# Side-chain replacements in a nanobody modelled against holo-[acyl-carrier-protein] synthase

Target, holo-[acyl-carrier-protein] synthase from Thiotrichales: MIIGIGVDIAKVSRFEKVLERHGERFVERILHPNEQNRYQTHGQPLSFFAKRYAAKEALSKALGTGIAKGVNFNEIEVRQDENGRPFLVLHESTLEVANKLGVKNLFLSLSDEQEYAIANVVLEG

Starting nanobody (VHH): EVQLVESGGGLVQTGDSLRLSCAASGSYFSLISFAWFRQAPGKQRELVARVRRGGKTEYADFAKVRFTISRDTAKQTVYLQMSSLRPEDTAVYYCAVEGNIRDYWGQGTQVTVSS

Modelled complex:
Amino acid sequence: MIIGIGVDIAKVSRFEKVLERHGERFVERILHPNEQNRYQTHGQPLSFFAKRYAAKEALSKALGTGIAKGVNFNEIEVRQDENGRPFLVLHESTLEVANKLGVKNLFLSLSDEQEYAIANVVLEG
Amino acid sequence: EVQLVESGGGLVQTGDSLRLSCAASGSYFSLISFAWFRQAPGKQRELVARVRRGGKTEYADFAKVRFTISRDTAKQTVYLQMSSLRPEDTAVYYCAVEGNIRDYWGQGTQVTVSS
Repeated sequence: MIIGIGVDIAKVSRFEKVLERHGERFVERILHPNEQNRYQTHGQPLSFFAKRYAAKEALSKALGTGIAKGVNFNEIEVRQDENGRPFLVLHESTLEVANKLGVKNLFLSLSDEQEYAIANVVLEG
Repeated sequence: EVQLVESGGGLVQTGDSLRLSCAASGSYFSLISFAWFRQAPGKQRELVARVRRGGKTEYADFAKVRFTISRDTAKQTVYLQMSSLRPEDTAVYYCAVEGNIRDYWGQGTQVTVSS
């Protein structure tokens, strides 16, 4: 059954100054290493980042923890299947938190307009 | 939970062939891809081959000609056919499954290729 639902909307421009000023360190704190490699070569890095940030916030809300209590931004990895559909892979303590809550499946939807990125997460147990 | 059991490793000579098998068992909702990775002593683990749910395959450069990944959906088994083996192919070979919320890994099978 559904264990949790979360949504987040991120304004893309909010990340411009922080990525300019604190680029590498901020990216390393938010993105999983596999996402960092993709970010470095992406044609629209600001939108790429905003979508991942929104996805991870939506997950944290669905878990009911926020980014706290063992749930960390860079332990959440957004991947795509062969059809381009996004999904999340959880790592380390974040995976442990999800397991303790009985999460068996995670459903992710990402969308963006030039100004905003939105993410929805549904957790099924 | 998904459990992965590799088999088919062993000691062979240069030029020999081996077929590795990986049997997946347990309950899983969404299987995205199967893959073989390998790790030689003192080196990082590296992708050998991947087969995706829809059948698309991908190979590391060193494997493109000599190795073939295939899948038997009825048996929930993935294979790695290795031919023309060389001493540099010596490694522990791992089966991996890319799942909905996590990756699953087998315990590995040793392949040793002697001169």

The site spans target strand residues R79, D81, F87 to H91 and K104 to F107, together with loop residues E82 and V103 and helical residues L95 and N99. The nanobody meets it with all three binding loops, CDR1, CDR2 and CDR3. Numbering is sequential along each chain and follows no antibody scheme.

Each replacement is judged by how a prediction model rates the interface, so structures and outcomes alike are computed, not measured. Every round modifies the working design, the best sequence up to that point, and is compared with it.

## Round 1: F to L at position 29, R to S at 102, D to R at 103

Binder F29 in CDR1 rests against target N105. In CDR3, R102 lies on target L95 and D103 forms a salt bridge with target R79.

Predicted affinity is far lower, and the replacements are dropped. The model cannot place the variant reliably. An arginine facing target R79 would turn attraction into repulsion, although the other two changes may contribute.

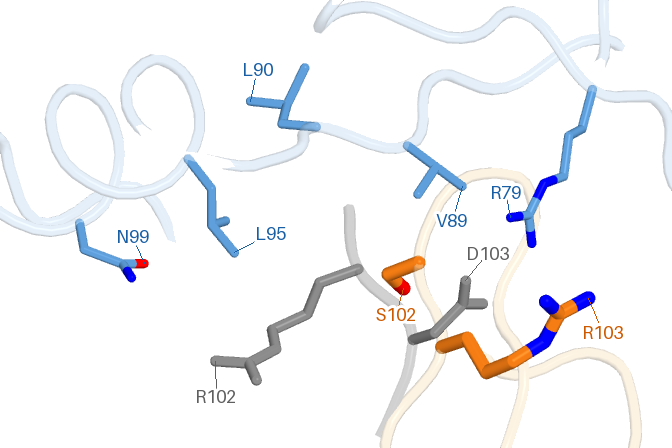
R to S at 102 and D to R at 103, overlaid on the earlier pose near target R79 and L95, with old side chains gray, new ones orange and target residues blue. The close-ups each come from a single predicted structure, whose polar contacts are dashed; the text goes by what most predictions agree on, which may be fewer bonds.

## Round 2: G to K at position 55

Binder G55 in CDR2 only grazes target E82.

Lysine is expected to reduce affinity sharply and is discarded. No dependable binding arrangement emerges, despite the nearby opposite charge. The loop may need the small size or backbone freedom of glycine.

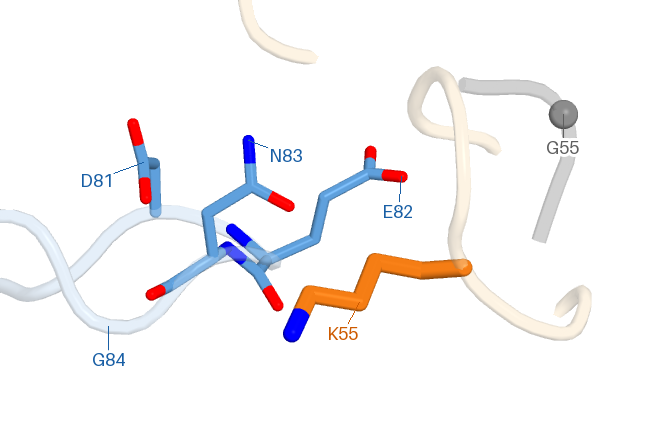
G to K at 55, overlaid on the earlier pose beside target D81, E82 and N83.

## Round 3: I to V at position 32, I to P at 101, D to E at 103

Binder I32 in CDR1 contacts target D81 and F87. In CDR3, I101 makes a backbone hydrogen bond with target L90 and lies along target V103 to L106, while D103 pairs with target R79.

The combination is computed to be strongly unfavorable and is not kept. Its position on the target is uncertain. Proline restricts the backbone and lacks an amide hydrogen, so it could disrupt pairing with target L90, but its effect is not isolated.

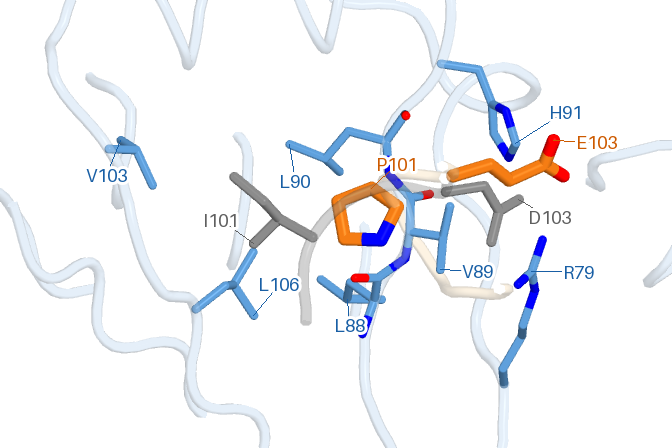
I to P at 101 and D to E at 103, overlaid on the earlier pose near target R79, L90 and L106.

## Round 4: R to H at position 53

Binder R53 in CDR2 hydrogen-bonds to target E82 through its backbone.

The histidine variant underperforms badly in silico, so arginine stays. No trustworthy complex results. A backbone bond alone does not explain this sensitivity; arginine may support the loop's shape or complement the acidic surface nearby.

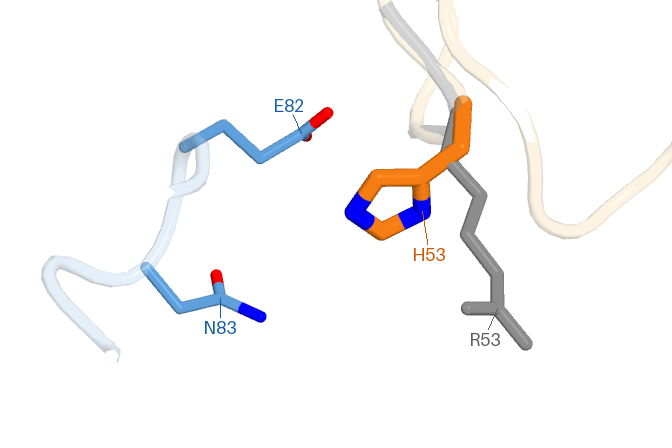
R to H at 53, overlaid on the earlier pose next to target E82 and N83.

## Round 5: D to L at position 103

Binder D103 is one of two CDR3 carboxylates paired with target R79.

With leucine, predicted affinity is much lower, and aspartate is retained. The docking becomes unreliable. Leucine is similar in size but uncharged, which suggests that the salt bridge helps anchor CDR3.

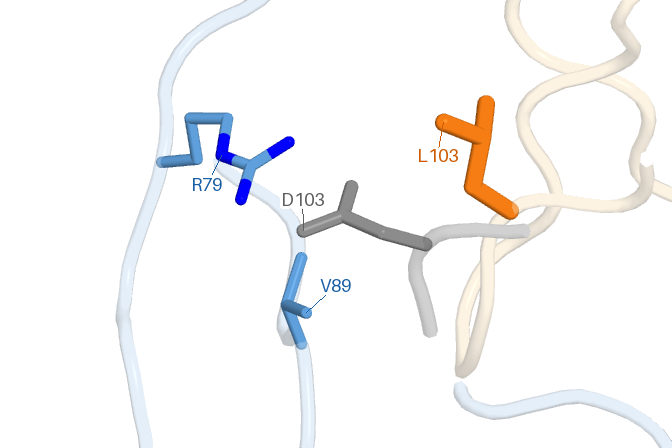
D to L at 103, with target R79 and V89.

## Round 6: F to S at position 29

Binder F29 sets its aromatic ring against target N105.

Serine is expected to enhance affinity, and this variant becomes the working design. S29 has no persistent target contact, so no new interaction accounts for the gain. A small polar group may suit the surroundings of an asparagine better than a bulky hydrophobic ring.

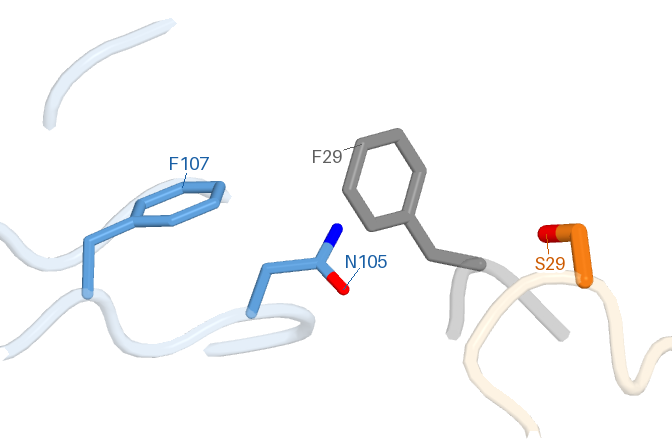
F to S at 29, with target N105 and F107.

## Round 7: I to K at position 32, R to Y at 52

Binder I32 touches target D81 and F87, and R52 in CDR2 leans on target E82.

The pair scores above the working design in silico, and both replacements are carried forward. K32 contacts target F87, and Y52 takes over the packing on target E82. Binder N100 trades a hydrogen bond to the target L106 backbone for one to target N105. Lysine's methylene chain and tyrosine's ring may offer better packing surfaces, but their contributions cannot be separated.

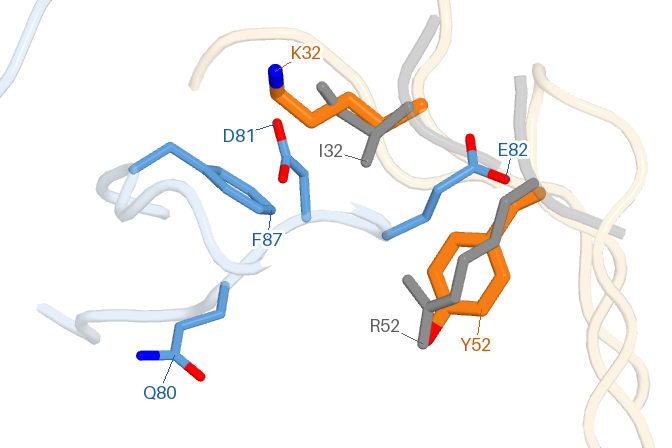
I to K at 32 and R to Y at 52, with target D81, E82 and F87.

## Round 8: K to F at position 32, Y to R at 52, E to Q at 98

Binder K32 and Y52 rest on target F87 and E82, respectively. E98 in CDR3 forms a salt bridge with target R79 and also contacts target F87.

Predicted affinity is markedly lower, and the set is rejected. The model finds no convincing placement. Glutamine removes a charge facing target R79, a plausible cause, though the round also undoes both preceding replacements.

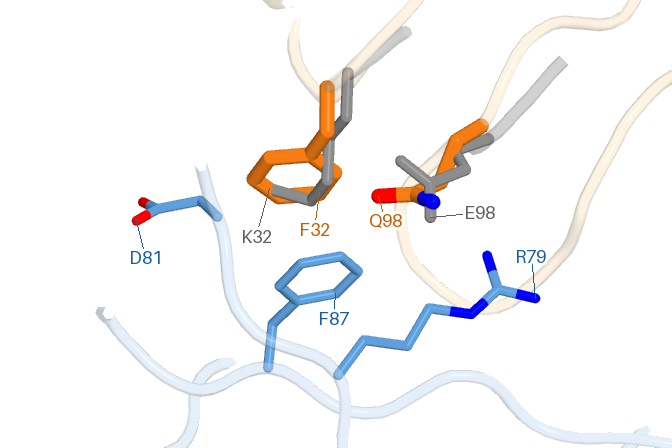
E to Q at 98 and K to F at 32, with target R79, D81 and F87.

## Round 9: S to G at position 29, Y to T at 52, E to D at 98

Binder S29 has no stable partner, Y52 lies against target E82, and E98 reaches both target R79 and F87.

This variant scores far below the working design in silico and is set aside. G29 remains unengaged, T52 touches and hydrogen-bonds to target E82, and binder N100 regains its bond to the target L106 backbone. D98 keeps the salt bridge but loses target F87. Glutamate's extra length may therefore matter, as may the ring removed at position 52.

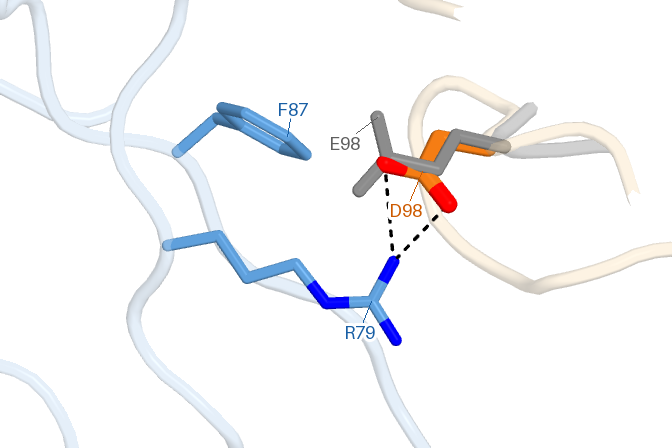
E to D at 98, with target R79 and F87.

## Round 10: K to L at position 32, D to W at 103

Binder K32 contacts target F87. D103 pairs with target R79 while sitting near the like-charged target E77.

These replacements are computed to be highly unfavorable, and neither is adopted. The complex is too uncertain to assign contacts. As in round 5, losing the salt bridge is a likely cause, apparently outweighing any relief of repulsion from target E77. The leucine's share is unknown.

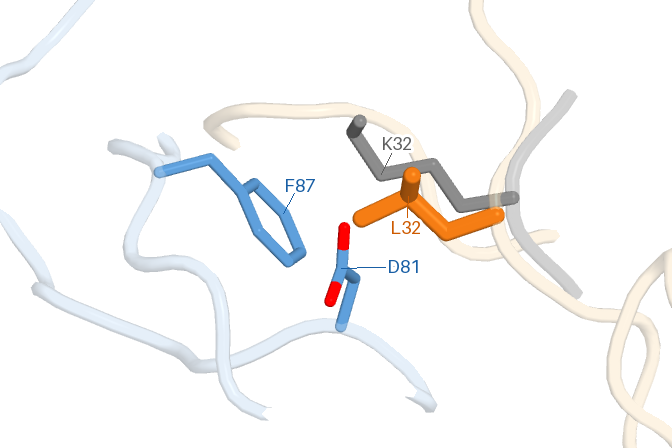
K to L at 32, overlaid on the earlier pose beside target D81 and F87.

## Round 11: L to I at position 31, K to Q at 32, G to S at 54

In CDR1, binder L31 has no regular target contact and K32 lies on target F87. The backbone of G54 in CDR2 hydrogen-bonds to target E82.

Predicted affinity is essentially unchanged, and the working design stays. I31 remains unengaged, Q32 touches target F87, and S54 bonds to target E82. Binder N100 switches its hydrogen bond from target N105 to the L106 backbone. The main contacts survive, which may explain the tie, although opposing effects could cancel.

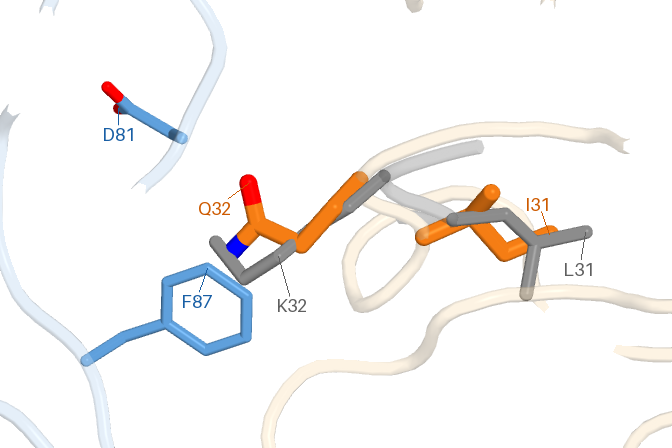
K to Q at 32 and L to I at 31, with target D81 and F87.

## Round 12: I to S at position 101, R to Y at 102

Binder I101 pairs with the target L90 backbone and contacts target L95, V103, N105 and L106. R102 also rests on target L95.

The pair is expected to reduce affinity greatly and is abandoned. No credible bound arrangement remains. Serine probably leaves this largely hydrophobic patch underfilled, though tyrosine could also be responsible.

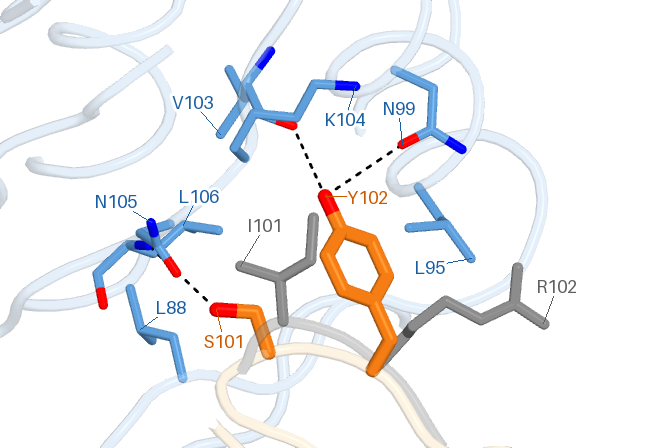
I to S at 101 and R to Y at 102, with target L95, V103 and L106.

## Round 13: Y to L at position 52

The ring of binder Y52 lies against target E82.

Leucine underperforms in silico, so tyrosine remains. L52 still touches target E82, and the contacts alone do not explain the difference. A flat ring with a hydroxyl may suit this charged loop better than a branched hydrocarbon.

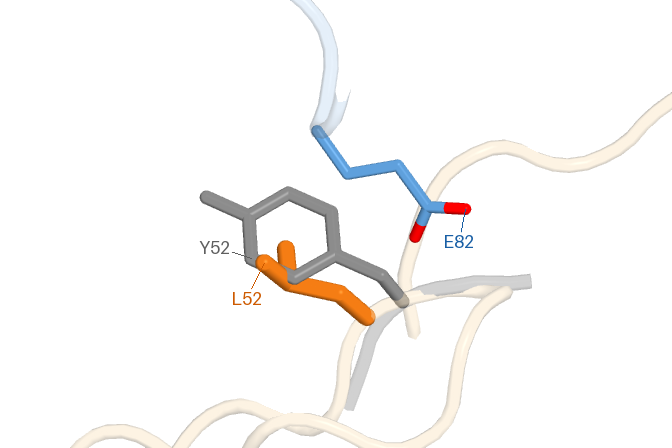
Y to L at 52, with target E82.

## Round 14: G to I at position 99, D to E at 103

Binder G99 in CDR3 brushes target F87, and D103 bridges to target R79 near target E77.

Predicted affinity is lower, and both replacements are dropped. I99 finds no lasting partner, while E103 keeps the salt bridge without the close approach to target E77. Binder I101 exchanges packing on target N105 for L90, N100 bonds to the target K104 backbone, and K56 touches target E82. These shifts suggest that one or both longer side chains displace CDR3.

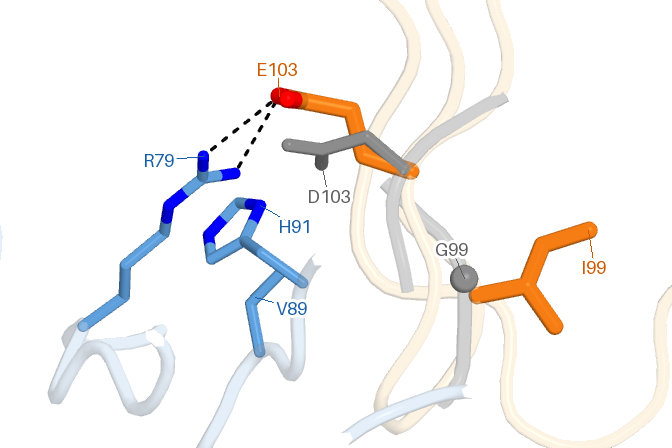
D to E at 103 and G to I at 99, with target R79, V89 and H91.

## Round 15: S to I at position 29, G to N at 54

Binder S29 makes no consistent contact, and G54 bonds through its backbone to target E82.

The changes are computed to be very unfavorable and are not retained. I29 gains no partner, and N54 touches target E82 without the hydrogen bond. Either the lost bond or the return of hydrophobic bulk at position 29 could be responsible.

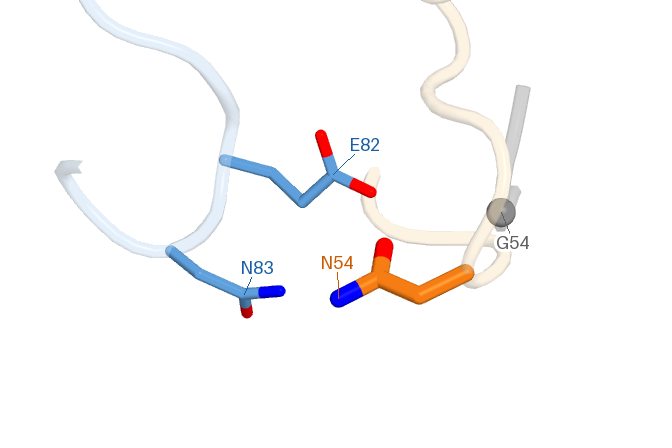
G to N at 54, with target E82 and N83.

## Round 16: G to S at position 54, G to T at 99, I to L at 101

Binder G54 bonds to target E82, and G99 skims target F87. I101 pairs with the target L90 backbone and touches target L95, V103, N105 and L106.

This variant outperforms the working design in silico and replaces it. S54 bonds to target E82, and T99 lightly touches target F87, L88 and V89. L101 keeps the backbone pairing and packs against target L90, L95, V103, K104 and L106.

Elsewhere, binder S29 gains a hydrogen bond to target N105, and K32 forms a salt bridge with target D81. Binder N100 gives up its bond to target N105 for backbone pairing with target L106. CDR3 may be seated more snugly, but no single replacement can be credited.

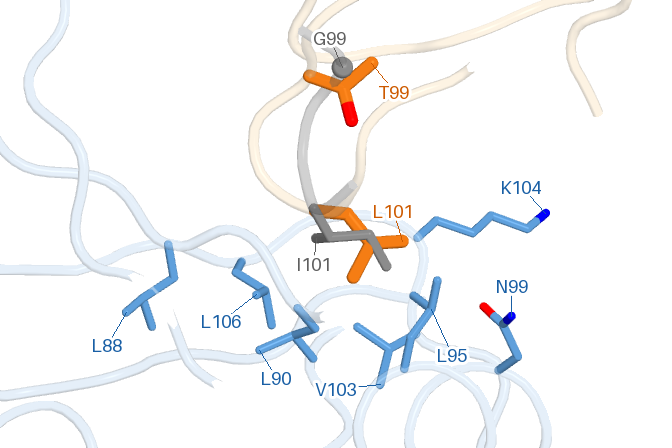
I to L at 101 and G to T at 99, with target L88, L90, L95, V103 and L106.

## The final design

The best design overall comes from round 16: EVQLVESGGGLVQTGDSLRLSCAASGSYSSLKSFAWFRQAPGKQRELVARVYRSGKTEYADFAKVRFTISRDTAKQTVYLQMSSLRPEDTAVYYCAVETNLRDYWGQGTQVTVSS

It differs from the start at binder S29, K32, Y52, S54, T99 and L101. Its predicted affinity is far higher, although confidence in the modelled interface is only moderate.

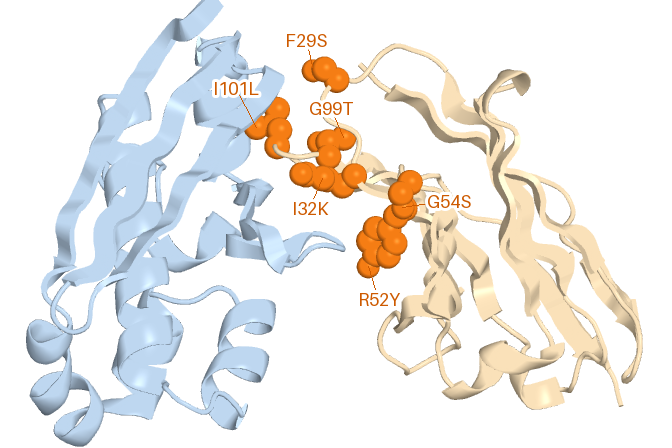
The final complex, with the target pale blue, the binder pale orange and side chains that differ from the start as orange spheres.

## What the predictions favor at this site

The predictions favor a CDR3 that combines backbone pairing, hydrophobic packing and charge. Binder N100 and L101 pair with the backbones of target L106 and L90. Position 101 suits leucine or isoleucine against target L95, V103 and L106, with binder R102 also covering target L95. Target R79 calls for acidic partners: binder D103, and E98, which is long enough to reach target F87 as well.

Around target E82, the model prefers binder Y52, R53 and G55, with a small residue at 54 that preserves the hydrogen bond. In CDR1, it favors serine at 29 beside target N105, and a long polar side chain at 32 against target F87, where lysine can also reach target D81.

Single replacements argue against leucine at binder position 52 or 103, histidine at 53, lysine at 55 and phenylalanine at 29. Proline or serine at 101, glutamine or aspartate at 98, and asparagine at 54 also look best avoided, though that evidence comes only from combined changes.